Researcher: The target is a DUF3168 domain-containing protein from Rhizomicrobium, possibly just one domain of it: MTAPSWALQRAIFAALSADAAVTALIGTRIYDGVPAAAPLPYLVLGESEERDASSDTPATRHALRLTIWSRGGGTREVKEIAGAVIAVLHGAALTLSGHRLIDLAFTSAEYGRQSNGTATRAVLRFSAFTEPF

The starting design is an 83-residue minibinder: QEYVSYEEVKDMSPEEIKAFFKGPFEKFAENGMSLAALQQLHKQANQVVHRYGREKGLSEAEFLDIKRFVERLRDETAAKLSQ

Predicted starting complex, target first:
């Protein structure tokens, strides 16, 4: 049985990698571990918190954090990337290995600049609810 | 192509919205629609349920009850289309 967090992460990666609007903006630069000297812009995923949400049936609630890094000089690029990512993921119909995705929802976005001014950042938060098959 | 809309369900109760979604998913199975079309129906259903939950102020438990029902409909339809 694939862990629900891993099944969800793989499905999100696949959905973002397959989307034309996302790939036009960031190419294939979707990372769990960011390579040294990775060119901007890129998206980081893999940060999550799981909570048991079982009732009559087993269930897991996920709090997901996706981070987009973009070049400095303004927030337009990072906001365009965030919009494309949200459009793919909010309410998405994803297939998970060994689990059913009951819901995936965008909850918040925070936009800012790295303190040294060299990059802009978006932190996107999603809530998900999964049940095993 | 728009298969379902919020306007169709905006005045329904939670039980009525679940019954409403049976129709579109069952027709997809009966008509042998492609899996790609089913994915579109499913995404639209998710969008409608999200708006419904927000507009009606559903609790999390009420919202997830509807979502579980829709997800089961989608799975059942996909299984029938794959036969």
């Amino acid at each position: 049985m694939t862990a629900p967090s891993w099944a969800l992460q793989r499905a999100i990666f696949a959905a973002l990698s397959a989307d034309a609007a996302v790939t036009a903006l960031i190419g294939t630069r979707i990372y769990d571990g960011v390579p040294a000297a990775a060119p901007l812009p890129y998206l980081v995923l893999g940060e999550s918190e799981e909570r048991d949400a079982s009732s009559d049936t087993p269930a897991t609630r996920h709090a997901l954090r996706l981070t987009i890094w973009s070049r400095g000089g303004g927030t337009r690029e990072v906001k365009e990337i965030a919009g494309a990512v949200i459009a793919v993921l909010h309410g998405a119909a994803l297939t998970l290995s060994g689990h059913r995705l009951i819901d995936l929802a965008f909850t918040s976005a925070e936009y800012g600049r790295q303190s040294n001014g060299t990059a802009t950042r978006a932190v996107l938060r999603f809530s998900a609810f999964t049940e095993p098959f | 192509q728009e298969y379902v809309s919020y306007e169709e369900v905006k005045d329904m109760s939670p039980e009525e919205i679940k019954a409403f979604f049976k129709g579109p998913f069952e027709k997809f199975a009966e008509n042998g629609m492609s899996l790609a079309a089913l994915q579109q129906l499913h995404k639209q259903a998710n969008q409608v349920v999200h708006r419904y939950g927000r507009e009606k102020g559903l609790s999390e438990a009420e919202f997830l009850d509807i979502k579980r029902f829709v997800e089961r409909l989608r799975d059942e339809t996909a299984a029938k289309l794959s036969q």

Where do they meet?

Modeller: Every structure and outcome here is predicted, and none is measured. The site combines target strands, carrying Arg100, Ile102, Asp103, Phe129 and Glu131, with neighbouring loops. The binder's second helix faces the target's His90 to Ala93 loop and reaches Asp103, while its third helix lies against the strands.

Researcher: Binder Lys67 rests against target Ile102 and Asp103 and hydrogen-bonds to the Ile102 backbone. How would binding shift with lysine 67 to tyrosine?

Modeller: It would likely weaken sharply. The binder can no longer be placed reliably, perhaps because a rigid ring cannot fit where the flexible lysine lies.

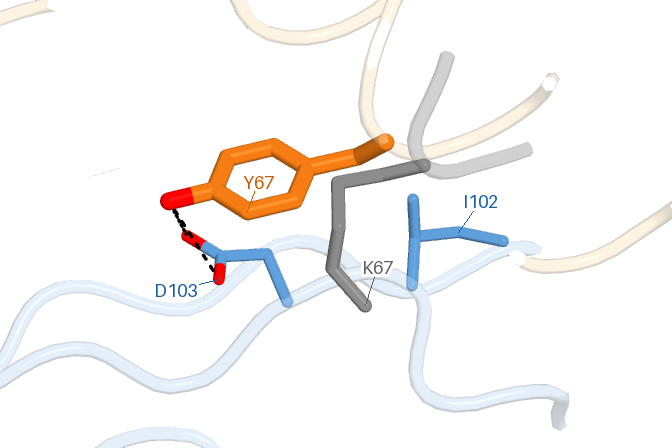
Lysine 67 to tyrosine beside target Ile102 and Asp103, with the old side chain gray, the new one orange and target residues blue. These views use one predicted model apiece and draw its polar contacts as dashes; some don't hold up in repeat predictions, and the text doesn't count them.

Researcher: Binder Phe63 leans on target Asp103. Does phenylalanine 63 to leucine compromise binding relative to the parent, our best design so far?

Modeller: No, it is predicted to match the parent, which stays. Leucine only grazes Asp103, and binder His50 and Lys67 lose hydrogen bonds. New contacts between the second helix and the target's His90 loop may compensate.

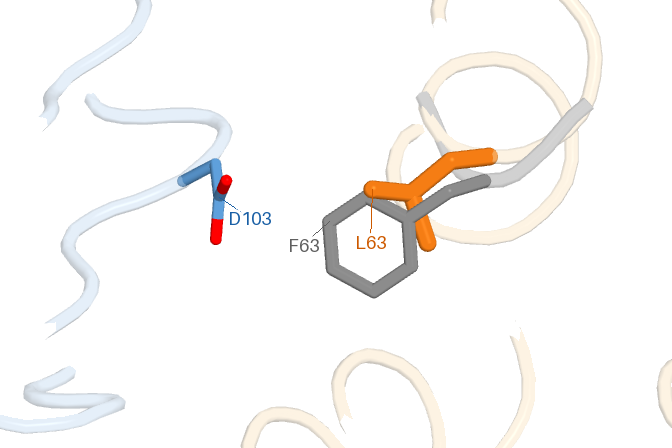
Phenylalanine 63 to leucine beside target Asp103.

Researcher: Binder Gln47, on the second helix, has no steady target contact. Can I order glutamine 47 to aspartate without losing binding?

Modeller: Yes, predicted binding improves, and this design becomes the parent. Asp47 hydrogen-bonds to target His90, and the pose shifts, bringing binder Glu60, Leu64 and Arg68 to target Phe129, Ile102 and Thr57, respectively. The short carboxylate probably suits the histidine and helps seat both helices.

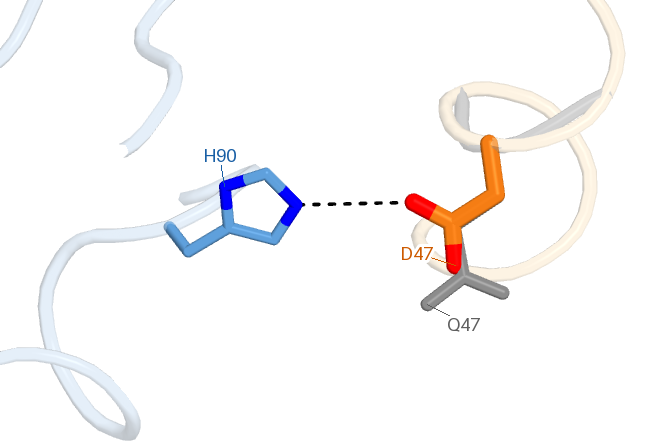
Glutamine 47 to aspartate beside target His90, with the old binder overlaid on the new pose.

Researcher: Binder Arg68 forms a salt bridge with target Glu131, hydrogen-bonds to Thr57 and touches Ile102. What would arginine 68 to glutamate do?

Modeller: Binding is expected to fall steeply, and no dependable pose emerges. Reversing the charge probably turns attraction to Glu131 into repulsion.

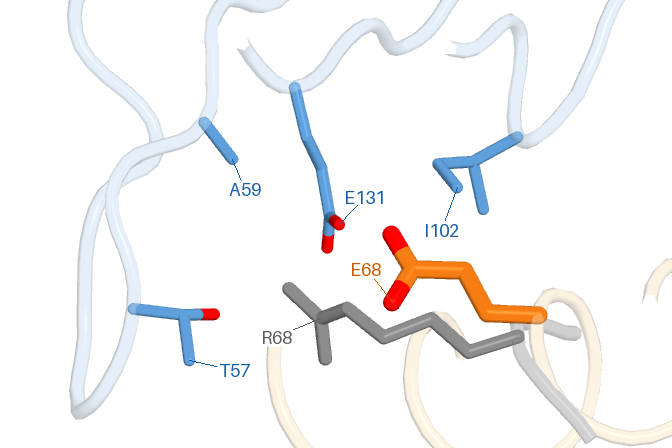
Arginine 68 to glutamate, overlaid on the earlier pose, with target Thr57, Ala59, Ile102 and Glu131.

Researcher: Binder Lys43 hydrogen-bonds to the backbone of target Ala87. Does lysine 43 to proline compromise binding?

Modeller: Yes, severely in the prediction, which leaves the binder's placement uncertain. Proline lacks the backbone hydrogen that helices rely on, so it may distort the second helix.

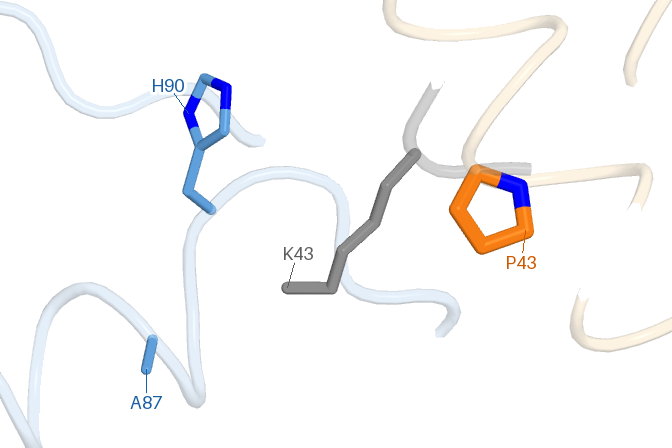
Lysine 43 to proline near target Ala87 and His90.

Researcher: Binder His50 lies against target Asp103 and hydrogen-bonds to it. Can I safely order histidine 50 to glutamine?

Modeller: No, predicted binding drops a long way. Glutamine keeps the hydrogen bond but loses the packing, and the pose shifts, breaking third-helix contacts with target Phe129, Ile102 and Thr57. The ring may help set the binder's orientation.

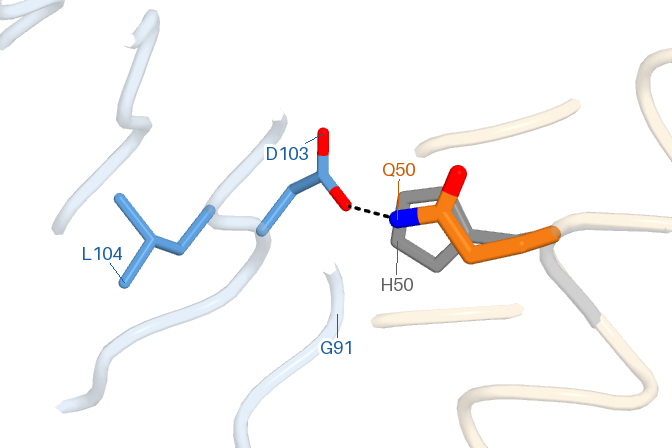
Histidine 50 to glutamine near target Gly91, Asp103 and Leu104, with the old binder overlaid on the new pose.

Researcher: Binder His42 just brushes target Gly91 and Ala93. How would binding shift with histidine 42 to glutamine?

Modeller: It is predicted to weaken. Glutamine settles against Ala93 and binder Asn46 against Gly91, but binder Leu64 leaves target Ile102. That hydrophobic loss might outweigh the gains.

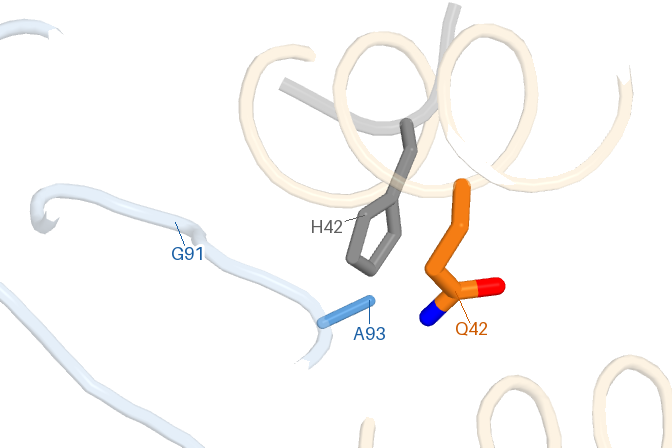
Histidine 42 to glutamine beside target Gly91 and Ala93.

Researcher: Binder Phe63 still rests on target Asp103. Does phenylalanine 63 to leucine compromise binding now that the parent carries Asp47?

Modeller: Yes, this time the predicted loss is large. Leucine again hardly reaches Asp103. Binder Lys43 and Asn46 gain loop contacts, while binder Arg68 loses its hydrogen bond to target Thr57. The shifted pose may depend more on the ring, so tolerance in one parent need not carry to another.

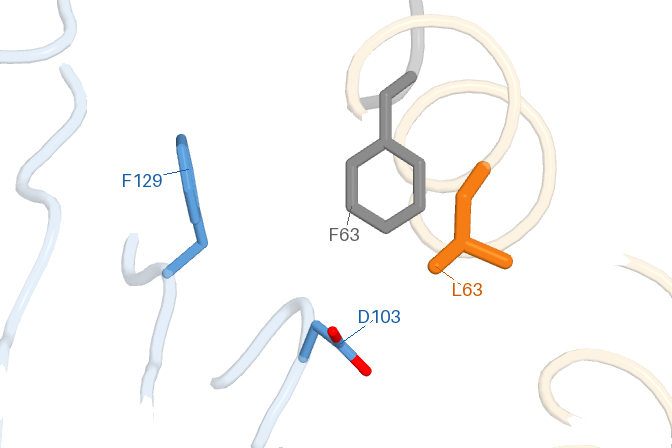
Phenylalanine 63 to leucine beside target Asp103 and Phe129.

Researcher: At that same contact with target Asp103, can I order phenylalanine 63 to valine without losing binding?

Modeller: No, modelled binding is far weaker. Valine makes no lasting target contact, and the pose moves. Despite added loop contacts, the third helix loses packing with target Phe129 and Ile102 and a salt bridge to Asp103. Valine is probably too short, and its branching suits helices poorly.

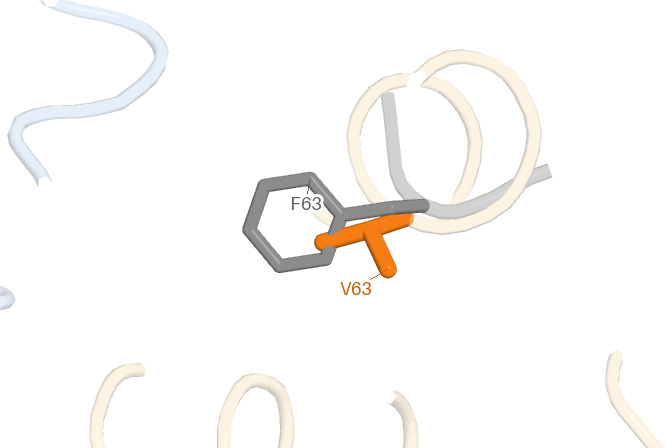
Phenylalanine 63 to valine, with the old binder overlaid on the new pose and no target residue near enough to draw.

Researcher: Binder Asp47 hydrogen-bonds to target His90. How would binding respond to aspartate 47 to threonine?

Modeller: It is expected to weaken greatly, with no trustworthy pose. Since neither threonine nor the original glutamine matches aspartate, the carboxylate probably matters more than polarity alone.

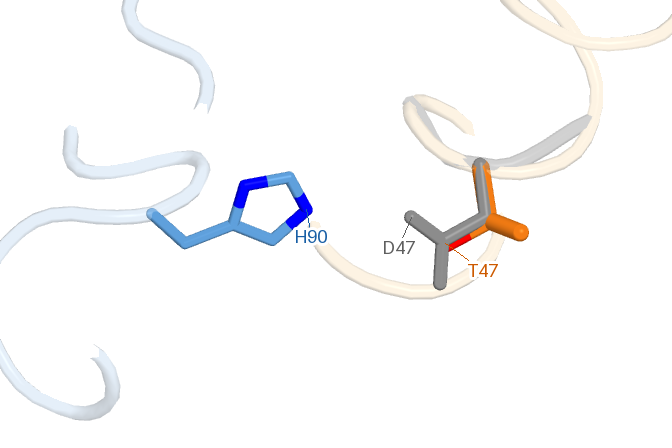
Aspartate 47 to threonine, overlaid on the earlier pose, beside target His90.

Researcher: Binder Asp75 pairs with target Arg100 in the starting design but has no steady partner in this parent. Does aspartate 75 to glutamate compromise binding?

Modeller: No, it is a large predicted improvement and becomes the parent. Glu75 forms a salt bridge with Arg100, plausibly through its longer reach. Binder Glu71 also meets Arg100, binder Glu60 pairs with target Arg51, and binder Lys43 touches target Gly91, though some packing against target Ile102 goes.

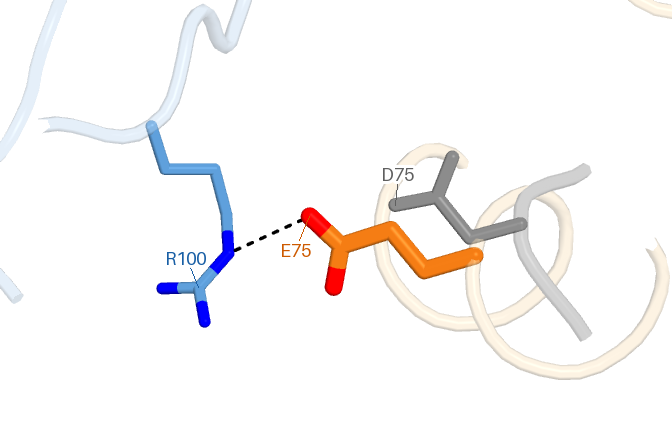
Aspartate 75 to glutamate beside target Arg100.

Researcher: Given that salt bridge to target Arg100, can I order glutamate 75 to leucine without losing binding?

Modeller: Yes, predicted binding holds steady, though the parent keeps glutamate. Leucine has no stable target contact, and binder Glu71 leaves Arg100. So the bridge alone seems not to explain glutamate's gain. Both residues favor helices more than aspartate does, which may be their shared advantage.

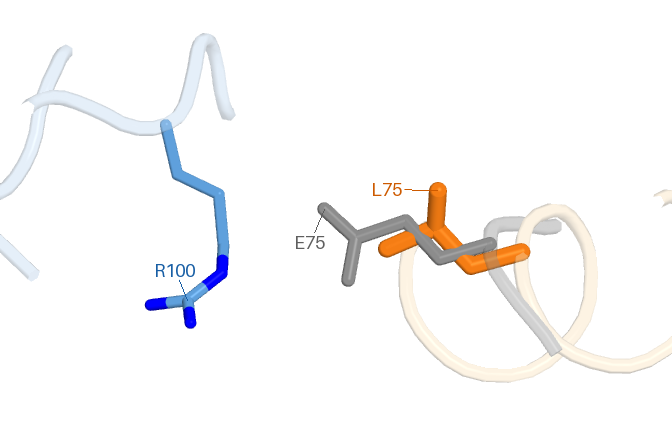
Glutamate 75 to leucine beside target Arg100.

Researcher: Binder Arg68 still touches target Thr57 and Ile102 and pairs with Glu131. How would binding shift with arginine 68 to tyrosine?

Modeller: It would likely be much weaker. Tyrosine lies against target Ile102, Phe129 and Glu131 and hydrogen-bonds to the last, but cannot form the salt bridge. Binder His42, Lys43 and Asp47 also lose their existing hydrogen bonds to the target. New contacts elsewhere apparently cannot repay these losses.

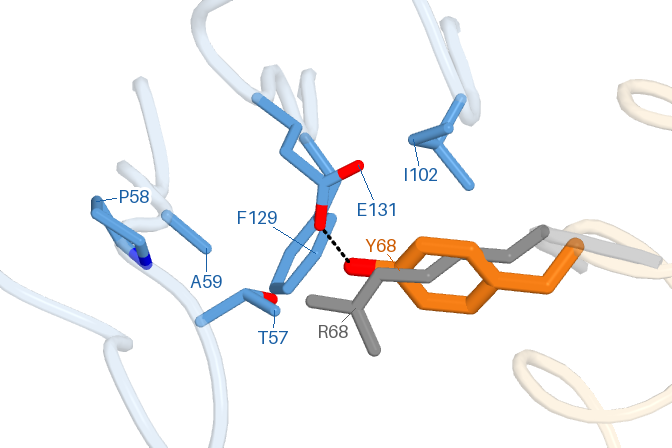
Arginine 68 to tyrosine among target Thr57, Ile102, Phe129 and Glu131.

Researcher: Binder Lys67 keeps its contacts with target Ile102 and now has a salt bridge to Asp103. Does lysine 67 to leucine compromise binding?

Modeller: No, computed binding improves, making this the parent. Leucine gives up the polar bonds and simply rests against Asp103, while binder Phe63 leaves that residue. Binder Asn46 now hydrogen-bonds to it, and binder Leu64 regains Ile102. A compact, helix-friendly side chain may allow a fit that tyrosine's bulk prevents.

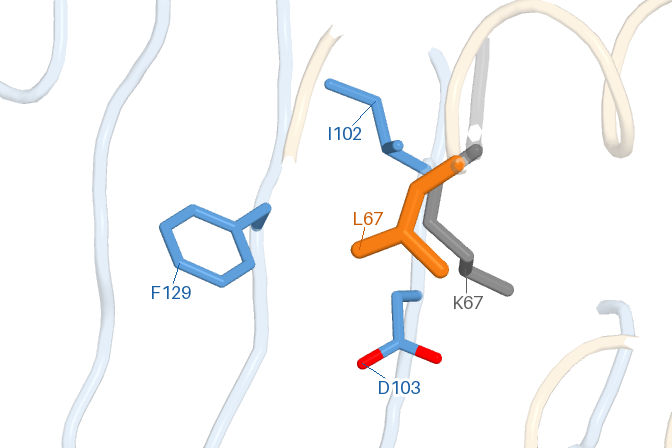
Lysine 67 to leucine near target Ile102, Asp103 and Phe129.

Researcher: Binder Arg74, on the third helix, touches target Ala93. Can I safely order arginine 74 to phenylalanine?

Modeller: No, binding is expected to drop. The ring also touches Ala93, so the local contact doesn't explain it. Binder Asn46 loses its hydrogen bond to target Asp103, but that may be incidental.

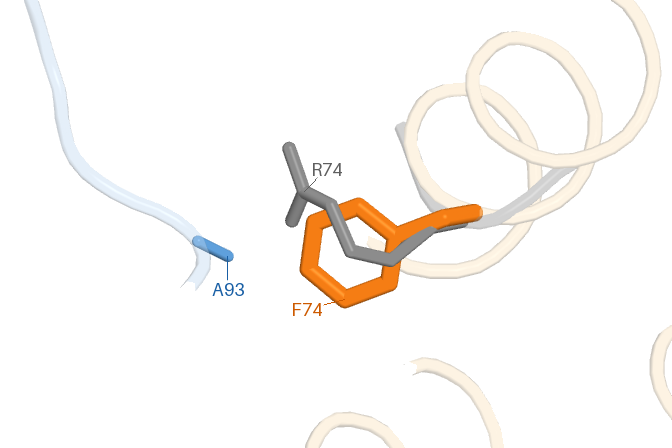
Arginine 74 to phenylalanine beside target Ala93.

Researcher: In the parent, binder Asn46 retains that bond to target Asp103. What would asparagine 46 to serine do?

Modeller: Predicted binding hardly shifts, and the parent stays. The shorter serine only skims Asp103, suggesting that this hydrogen bond is dispensable.

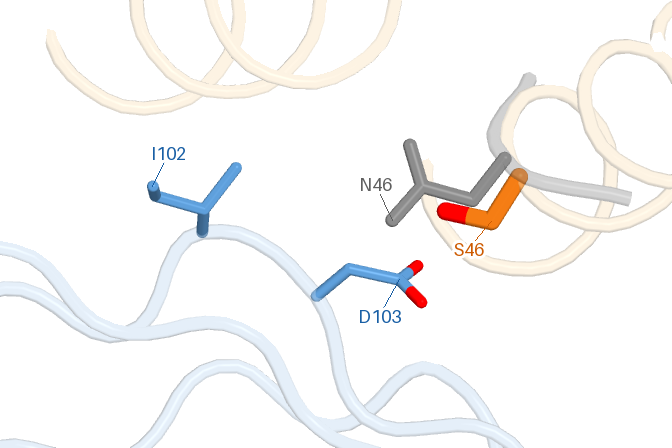
Asparagine 46 to serine near target Ile102 and Asp103.

Researcher: Binder Arg68 now hydrogen-bonds to the backbone of target Pro58, besides contacting Thr57, Ile102 and Glu131. Does arginine 68 to alanine compromise binding?

Modeller: Yes, modelled binding weakens. Alanine retains only the Ile102 contact, probably lacking both the reach for the loop and the charge for Glu131.

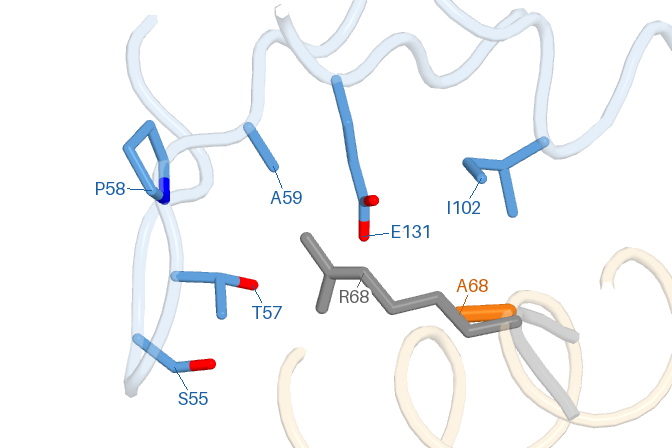
Arginine 68 to alanine among target Thr57, Pro58, Ile102 and Glu131.

Researcher: Binder His50 still presses against target Asp103 and hydrogen-bonds to it. Can I order histidine 50 to asparagine without losing binding?

Modeller: No, predicted binding drops. Like glutamine, asparagine preserves the hydrogen bond without the packing, again suggesting that the ring's shape matters.

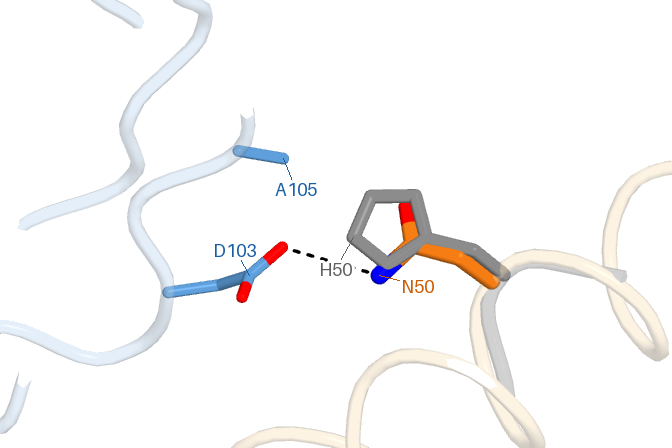
Histidine 50 to asparagine near target Asp103 and Ala105.

Researcher: Binder Gln39, on the second helix, has no persistent target contact. How would binding shift with glutamine 39 to asparagine?

Modeller: It is expected to stay about level, so the parent is retained. Asparagine merely grazes target Ala93, and the position seems peripheral.

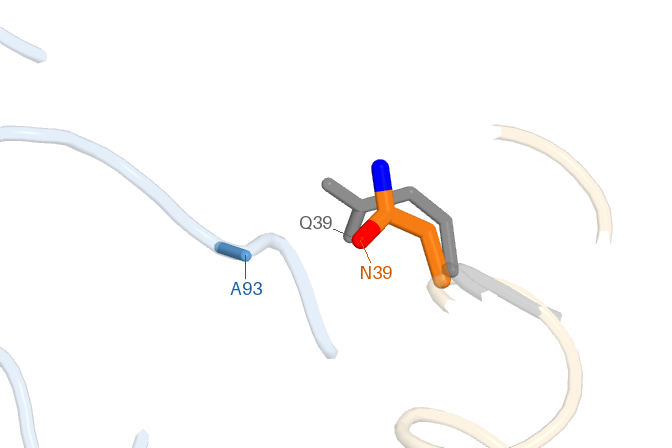
Glutamine 39 to asparagine near target Ala93.

Researcher: Which design comes out best overall?

Modeller: The one carrying glutamine 47 to aspartate, aspartate 75 to glutamate and lysine 67 to leucine: QEYVSYEEVKDMSPEEIKAFFKGPFEKFAENGMSLAALQQLHKQANDVVHRYGREKGLSEAEFLDILRFVERLREETAAKLSQ

It is predicted to bind far better than the starting design, and its interface is modelled with confidence.

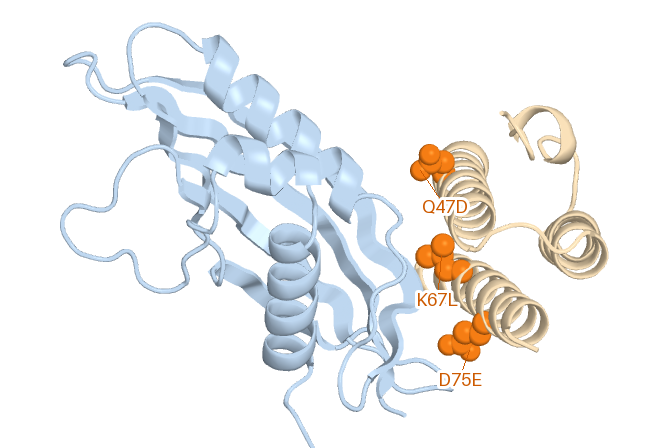
The whole final complex, with the target pale blue, the binder pale orange and side chains that differ from the start as orange spheres.

Researcher: What does this target want from a binder?

Modeller: On the binder's second helix, the predictions favor aspartate at 47 facing target His90, and histidine at 50 both packing and hydrogen-bonding against target Asp103. On the third, they favor a long, positive arginine at 68 spanning target Glu131 and the Thr57 loop, a compact leucine at 67 and, once Asp47 is present, phenylalanine at 63. Binder Leu64 covers target Ile102 and Phe129, and binder Glu60 pairs with target Arg51, though no substitution tests either. Position 75 seems to need a helix-friendly residue more than a charge, while 39 and 46 tolerate shorter polar side chains.

The predictions argue against proline at 43, threonine at 47, amides at 50, smaller side chains at 63 alongside Asp47, tyrosine at 67 and losing the positive charge at 68. They also prefer the binder's His42 to glutamine and its Arg74 to phenylalanine.